# Mutating a nanobody against HypC

The target is the hydrogenase assembly protein HypC.

Target sequence: MCLGIPVKVVEIKGKQGIGDIGGVRREVDLRFLEDVKVGDYVILHAGFAIQKLNEEEAKETLSFLEKMNM

Starting nanobody (numbered sequentially, not by an antibody scheme): QVQLQESGGGLVQAGGSLRLSCAASGYLASIPIVAWYRQAPGKEREFVAAITDIGITRYADSVKGRFTISRDNAKNTVYLQMNSLKPEDTAVYYCAAFYYEDGELIEYWGQGTQVTVSS

Backbone model:
Amino acid sequence: MCLGIPVKVVEIKGKQGIGDIGGVRREVDLRFLEDVKVGDYVILHAGFAIQKLNEEEAKETLSFLEKMNM
Amino acid sequence: QVQLQESGGGLVQAGGSLRLSCAASGYLASIPIVAWYRQAPGKEREFVAAITDIGITRYADSVKGRFTISRDNAKNTVYLQMNSLKPEDTAVYYCAAFYYEDGELIEYWGQGTQVTVSS
């Protein structure tokens, strides 16, 4: 099952954005989400942001990924 | 290559329901995102709902709780169940498929189906 990739939104122009995870920048298509702001975390699937994470969800997801890299 | 054909539009009274279908000519299971958009006269085309190949759905705030998108890969078809219709839902509804290939967005659009909601 694909979990999608959590990225932090660091730039937004209309429905296009740039996300960051671990210093790596990625283009993010935001067309399916509303009210995304710089600093939000989103789940990326096939180039599209498909879910906005709240602060708690983002922390848990990033902590889980860090543990898998241990 | 994917070709999309919408059907199921029509005239309905406010409070009624319609079910739109989007038949795909290609392999729907390989398309990561299929979405419905709509365009009312004099307005820009707006997002309605999307469904991913992994079953995650997204909805515009204006339709949440009233519309349901679903996907039937065996029939190569995506559906939009529209309940509690309002006159402001009147529009041409378009089915679209999206994916990125080598950093480029590839879009396929249907020709649209008219939905008219009378008061």
């Amino acid at each position: 099952m694909c979990l999608g990739i959590p990225v932090k939104v660091v730039e937004i122009k209309g429905k296009q954005g740039i996300g960051d995870i671990g210093g790596v920048r990625r283009e993010v298509d935001l067309r399916f989400l509303e009210d995304v702001k710089v600093g939000d975390y989103v789940i990326l699937h096939a180039g599209f942001a498909i879910q906005k994470l709240n602060e708690e969800e983002a922390k848990e997801t990033l902590s889980f990924l860090e543990k898998m890299n241990m | 290559q994917v070709q999309l054909q919408e059907s199921g539009g029509g005239l309905v009274q406010a409070g009624g329901s319609l079910r739109l279908s989007c038949a795909a000519s290609g392999y729907l299971a390989s398309i990561p995102i299929v979405a419905w958009y709509r365009q009312a006269p004099g307005k820009e085309r707006e997002f309605v709902a999307a469904i991913t190949d992994i079953g995650i759905t997204r909805y515009a705030d204006s339709v949440k709780g009233r519309f349901t998108i679903s996907r039937d890969n065996a029939k190569n078809t995506v559906y939009l169940q529209m309940n509690s219709l309002k006159p402001e839902d009147t529009a041409v509804y378009y089915c679209a498929a999206f994916y990125y290939e080598d950093g480029e967005l590839i879009e396929y659009w249907g020709q649209g189906t008219q939905v008219t909601v009378s008061s």

All structures and binding outcomes here are computed predictions, not lab measurements.

## 1. R58S

Against the starting sequence, the R58S variant wins on predicted affinity by a wide margin. In the binder's CDR2, R58 lies against target F32, L33 and I50. Serine keeps the I50 contact and hydrogen bonds to the backbone of F32 and I50.

Its neighbours gain too: binder T52 meets target I50, while binder I56 and the T57 backbone engage target Q51. The smaller side chain probably lets CDR2 settle closer. This variant becomes the parent sequence.

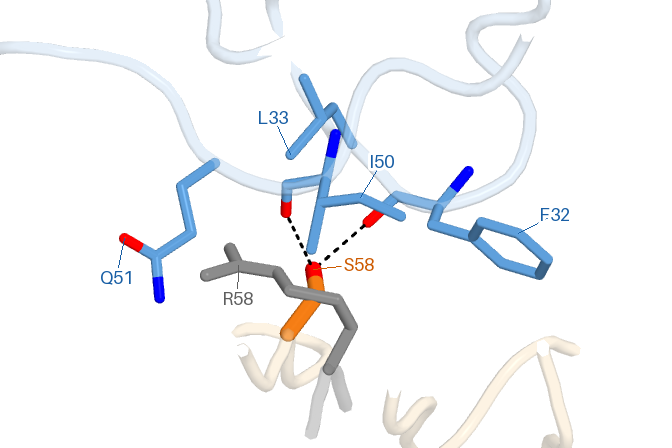
R58S, with the old side chain in gray, the new one in orange, and target F32, L33, I50 and Q51 in blue. Dashes in these pictures mark polar contacts in a single prediction; the text goes by what most predictions agree on, which may be fewer bonds.

## 2. I33R/S58L/Y100F

Predicted affinity after I33R/S58L/Y100F stands far below that of the parent sequence. No reliable pose emerges, so only the old contacts offer clues. I33R puts a charge where CDR1 meets target F32 and F48, S58L removes the hydroxyl that bonds to the target backbone, and Y100F removes CDR3's hydroxyl next to target D29. Any of these could contribute.

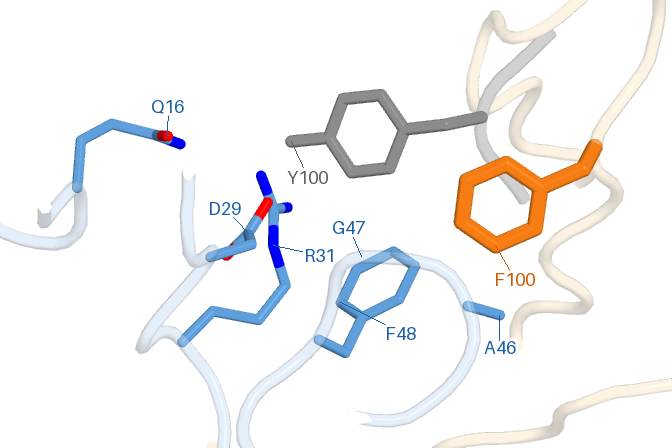
Y100F laid onto the parent's pose, near target D29, R31 and F48.

## 3. I56L

In this model, I56L appears to leave the binder better at binding the target. The CDR2 isoleucine rests on target I50 and Q51, whereas leucine only grazes those residues and I43. Leucine is similarly hydrophobic but branches farther from the backbone; the contacts don't show why that helps. I56L joins R58S in the parent sequence.

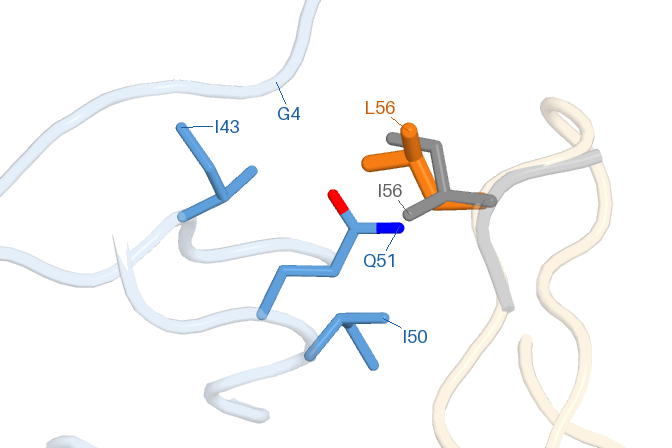
I56L beside target G4, I43, I50 and Q51.

## 4. A35K/I54L/Y100L

The A35K/I54L/Y100L variant loses heavily to the parent sequence on predicted affinity, and its placement is uncertain. In the parent, binder A35 sits at the edge of target F32, binder I54 contacts target C2 and H45, and binder Y100 bonds to target D29 while leaning on F48. A crowded lysine or the missing tyrosine hydroxyl could be responsible, but the mutations can't be separated.

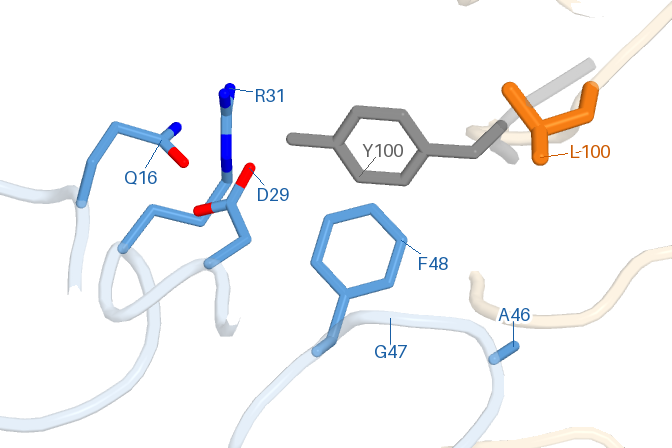
Y100L superimposed on the parent's pose, with target D29, R31 and F48.

## 5. F98Q

Computed affinity after F98Q falls far below the parent's. In CDR3, F98 sits against the target's aromatic pair, F32 and F48. Glutamine instead hydrogen bonds to target R31, and the pose shifts: binder F47 moves from target F32 to R31, and binder T52 leaves target H45 and I50 for F32. A polar bond seems a poor substitute for covering those rings.

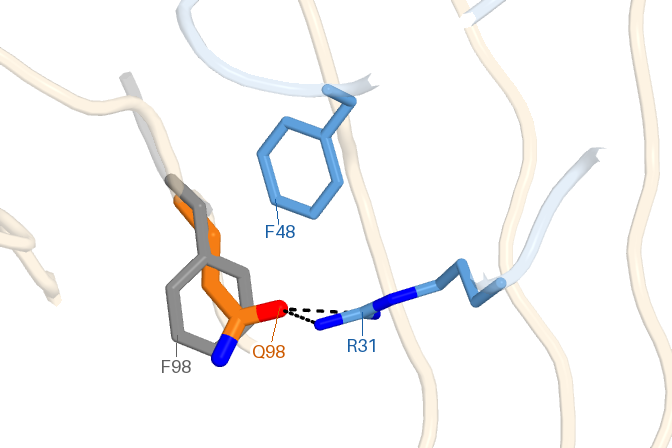
F98Q near target R31 and F48, with the parent laid onto the new pose.

## 6. G55E

G55E is predicted to leave the binder much worse at binding the target. Neither residue at this CDR2 position makes a consistent target contact, yet the variant docks differently. Direct contacts don't explain the loss, though the added charge or a change in loop shape might.

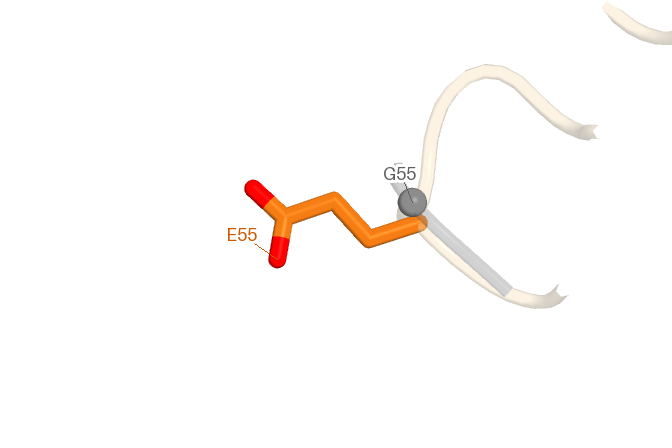
G55E with the parent laid onto the new pose and no target residue close enough to draw.

## 7. D53N

Against the parent sequence, D53N loses badly on modelled affinity. D53 in CDR2 hydrogen bonds to target H45, while asparagine finds no lasting partner. Binder S58 also loses its bond to the target F32 backbone and its packing against I50, and binder L105 comes off target F48. Since the two side chains are similar in size, charge or hydrogen bonding pattern is the likely difference.

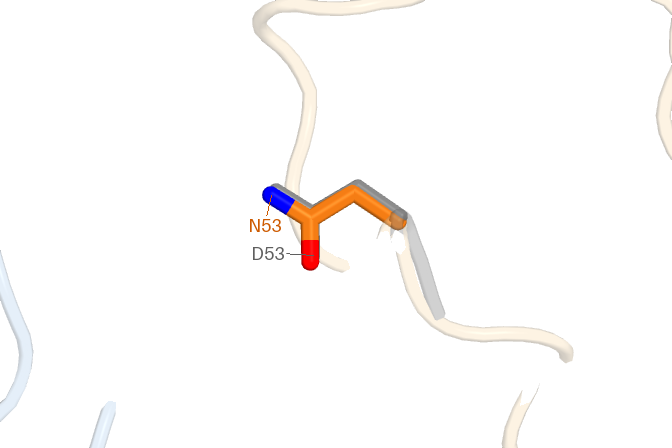
D53N with the parent overlaid on the new pose and no target residue within drawing range.

## 8. T57F

Expected affinity after T57F stands far below that of the parent sequence. Binder T57 hydrogen bonds to target Q51 through its backbone. Phenylalanine could in principle do the same, but it holds no steady contact and the binder takes another pose. Threonine's small, branched side chain may help keep this stretch of CDR2 aligned.

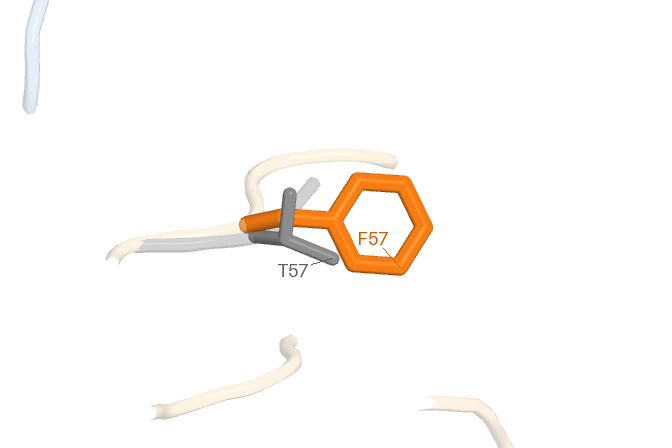
T57F with the parent placed on the new pose and no target residue near enough to show.

## 9. P32L

In this model, P32L appears to make the binder worse at binding. Both residues touch target A46 from CDR1, so the differences lie elsewhere. Binder Y100 gives up target D29 for a bond to the A46 backbone, and binder F98 loses target F48. Replacing the compact, rigid proline may disturb how neighbouring CDR3 sits.

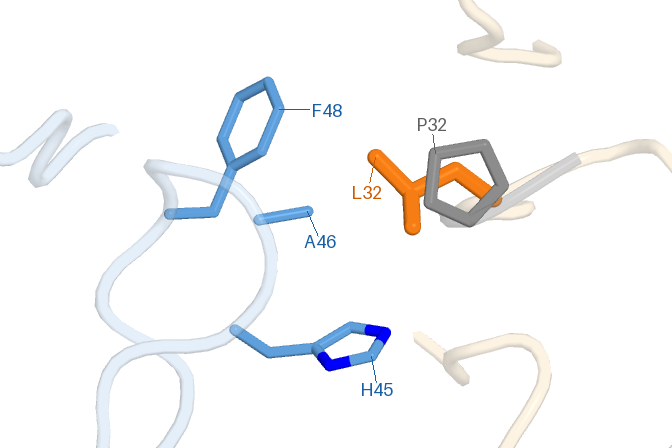
P32L next to target H45, A46 and F48.

## 10. I33V/G55V/F98L

The I33V/G55V/F98L variant beats the parent sequence on predicted affinity. Binder V33 and L98 both keep their predecessors' contacts with target F32 and F48, and binder V55, like glycine, has no regular partner.

No single mutation can take the credit. Still, in this combination position 98 does without an aromatic ring, which suggests that polarity was glutamine's problem. Position 55 likewise does without glycine. All three mutations carry forward.

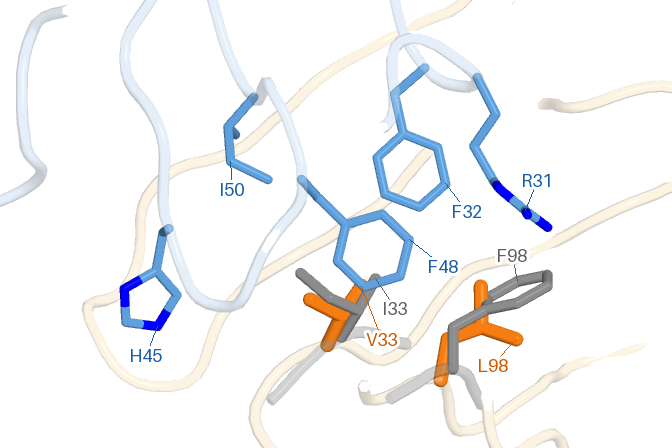
I33V and F98L among target R31, F32, H45, F48 and I50.

## 11. L56S

Modelled affinity after L56S stands below that of the updated parent, in which binder L56 now rests against target C2. Serine merely brushes target I50. Binder Y100 gains a hydrogen bond to target Q16, but that apparently doesn't make up for the lost hydrophobic contact.

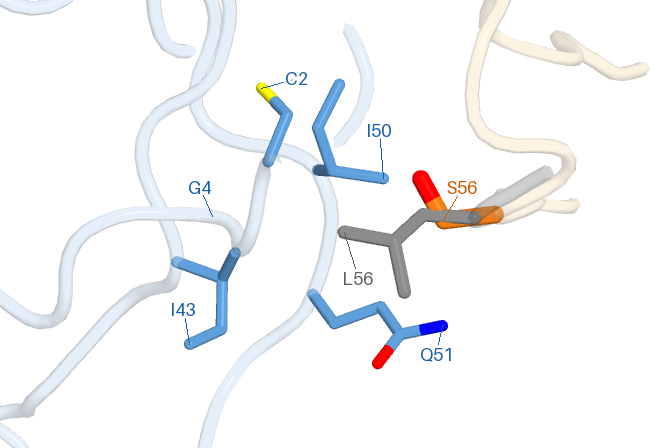
L56S with target C2, I43, I50 and Q51.

## 12. A50R/L56I/Y99S

A50R/L56I/Y99S is predicted to leave the binder far worse at binding, with no dependable pose. In the parent, binder A50 lies directly against target F32, where a long, charged arginine would probably fit poorly. However, L56I also reverses an earlier gain, and Y99S removes a CDR3 ring that skims target F48, so the cause remains open.

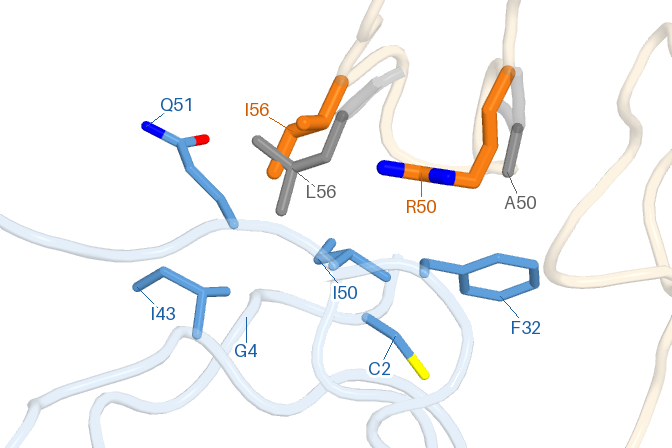
L56I and A50R with target C2, F32, I50 and Q51.

## 13. L56N

Against the parent sequence, the L56N variant loses by a wide margin on computed affinity. Asparagine contacts target I50 in place of C2, and binder Y100 again bonds to target Q16. Together with L56S, this suggests that position 56 prefers a hydrophobic side chain, although the contacts don't explain why asparagine costs more.

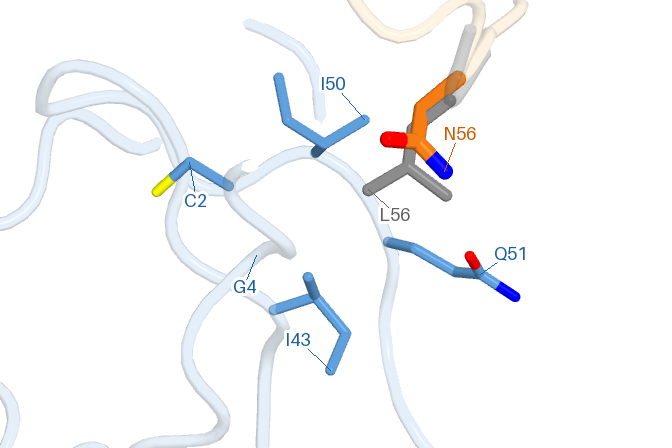
L56N near target C2, I43, I50 and Q51.

## 14. I54V

Predicted affinity after I54V stands about level with that of the parent sequence. Both side chains reach from CDR2 to target L3 and H45, so isoleucine's extra carbon seems to add little. The parent keeps I54.

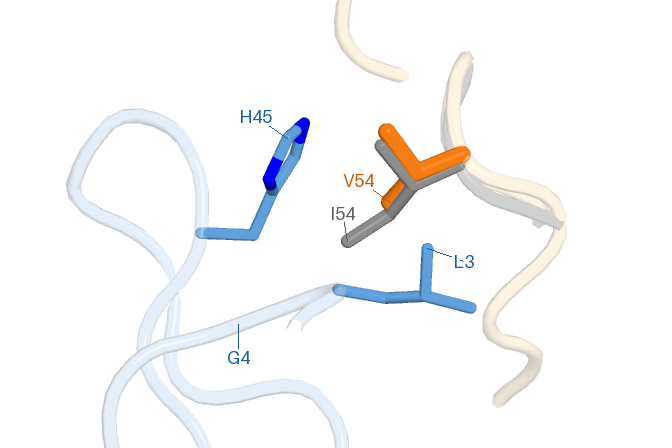
I54V beside target L3, G4 and H45.

## 15. A35K/A50L/L98Y

In this model, A35K/A50L/L98Y appears to leave the binder much worse at binding, and no trustworthy pose results. All three binder positions contact target F32 in the parent, and all three grow larger, with lysine adding a charge. Overfilling the space around that ring is a reasonable guess, though no one mutation is isolated.

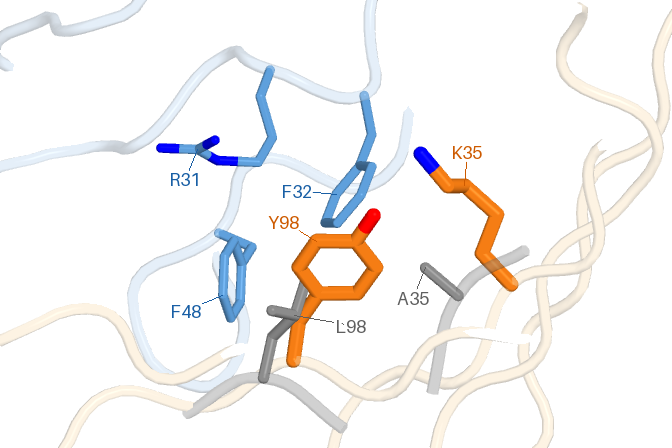
L98Y and A35K with target R31, F32 and F48.

## 16. D53P

The D53P variant loses to the parent sequence on predicted affinity. Proline's side chain cannot hydrogen bond and makes only glancing contact with target H45. The bond from binder S58 to the target F32 backbone also disappears, as does the salt bridge from binder E107 to target R31, perhaps because the constrained loop seats differently.

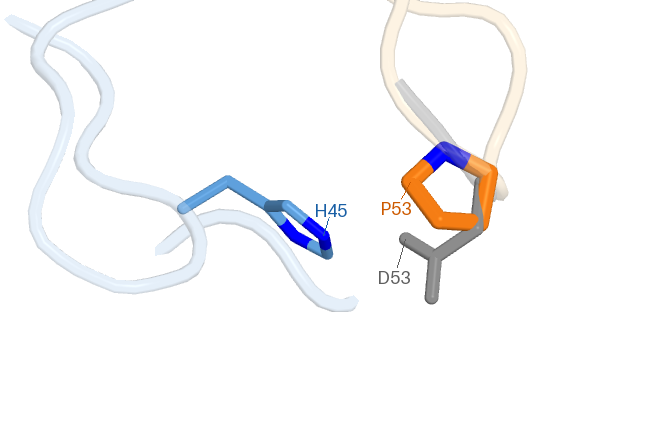
D53P next to target H45.

## 17. T52V

Computed affinity after T52V drops far below the parent's. Valine has nearly threonine's shape and keeps the contacts with target H45 and I50. Yet binder I54 loses target L3 and H45, and the binder's framework residue D61 loses its backbone hydrogen bond to target E34. The threonine hydroxyl may support the shape of CDR2 even without bonding to the target.

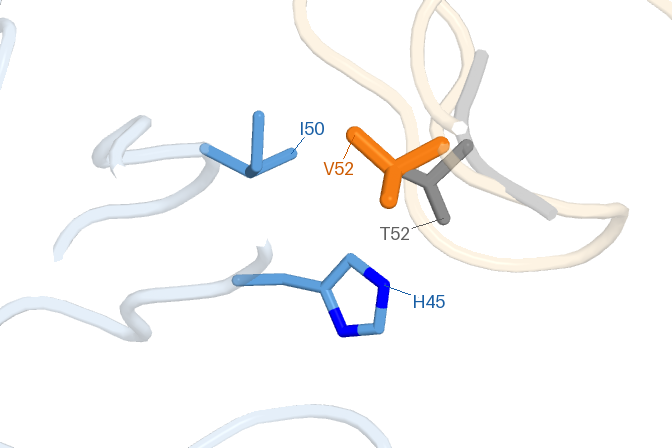
T52V with target H45 and I50.

## 18. S58I

S58I is expected to leave the binder worse at binding the target. Isoleucine lies against target F32 and I50 but cannot reproduce serine's hydrogen bonds to their backbone. Binder L56 picks up target I50, while binder T57 loses its bond to target Q51. As with arginine, bulk seems less useful here than a small hydroxyl group.

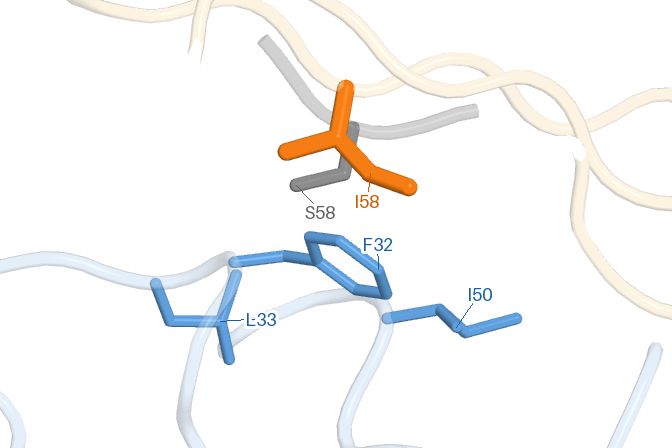
S58I beside target F32, L33 and I50.

## 19. D53L

Against the parent sequence, D53L loses on modelled affinity. Leucine only just reaches target H45 and offers it no hydrogen bond. Asparagine, proline and leucine all give up that bond and all fare worse, which points to a specific role for the binder's aspartate.

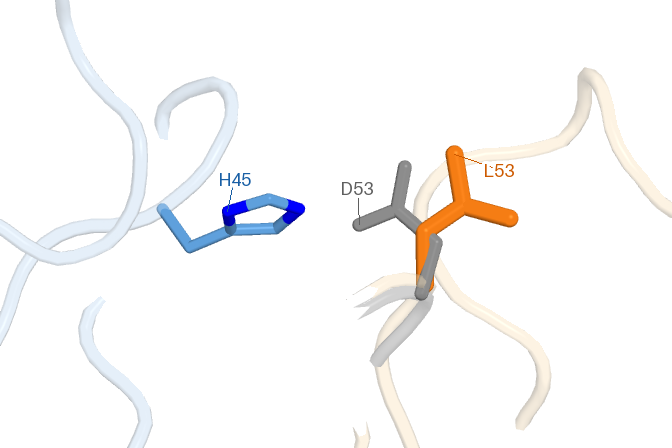
D53L near target H45.

## The best design

The best design carries I33V/G55V/I56L/R58S/F98L, from variants 1, 3 and 10. It is predicted to bind far better than the start, with moderate confidence in the modelled interface.

Final sequence: QVQLQESGGGLVQAGGSLRLSCAASGYLASIPVVAWYRQAPGKEREFVAAITDIVLTSYADSVKGRFTISRDNAKNTVYLQMNSLKPEDTAVYYCAALYYEDGELIEYWGQGTQVTVSS

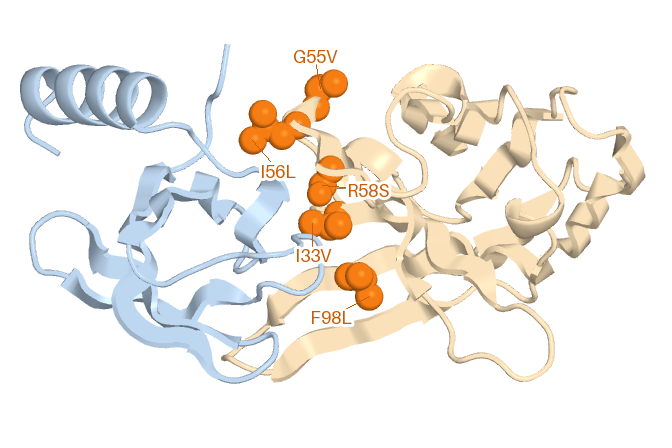
The final complex, with the target in pale blue, the binder in pale orange and the side chains that differ from the start as orange spheres.

## What HypC wants from a binder

The predictions favor a snug, nonpolar surface over target F32 and F48. Binder V33 and L98 touch both rings, A35, F47 and A50 surround target F32, and L105 covers target F48. Aliphatic side chains suffice at binder positions 33 and 98. Positions 35 and 50 probably need to stay small, though that evidence comes only from combined mutations.

In CDR2, they favor serine at 58 to bond to the target backbone, aspartate at 53 for target H45, threonine at 52 and 57, and leucine at 56. Position 54 accepts isoleucine or valine. Elsewhere, proline is preferred to leucine at binder position 32. The best design also pairs binder Y100 with target D29 and binder E107 with target R31, although neither position is tested alone.

The predictions argue against polar replacements at binder positions 56 and 98, bulk at 57 and 58, glutamate at 55, and combinations that push large or charged residues toward target F32. Treat even conservative CDR2 mutations with care: D53N and T52V hardly change side-chain shape, yet both bring large predicted losses.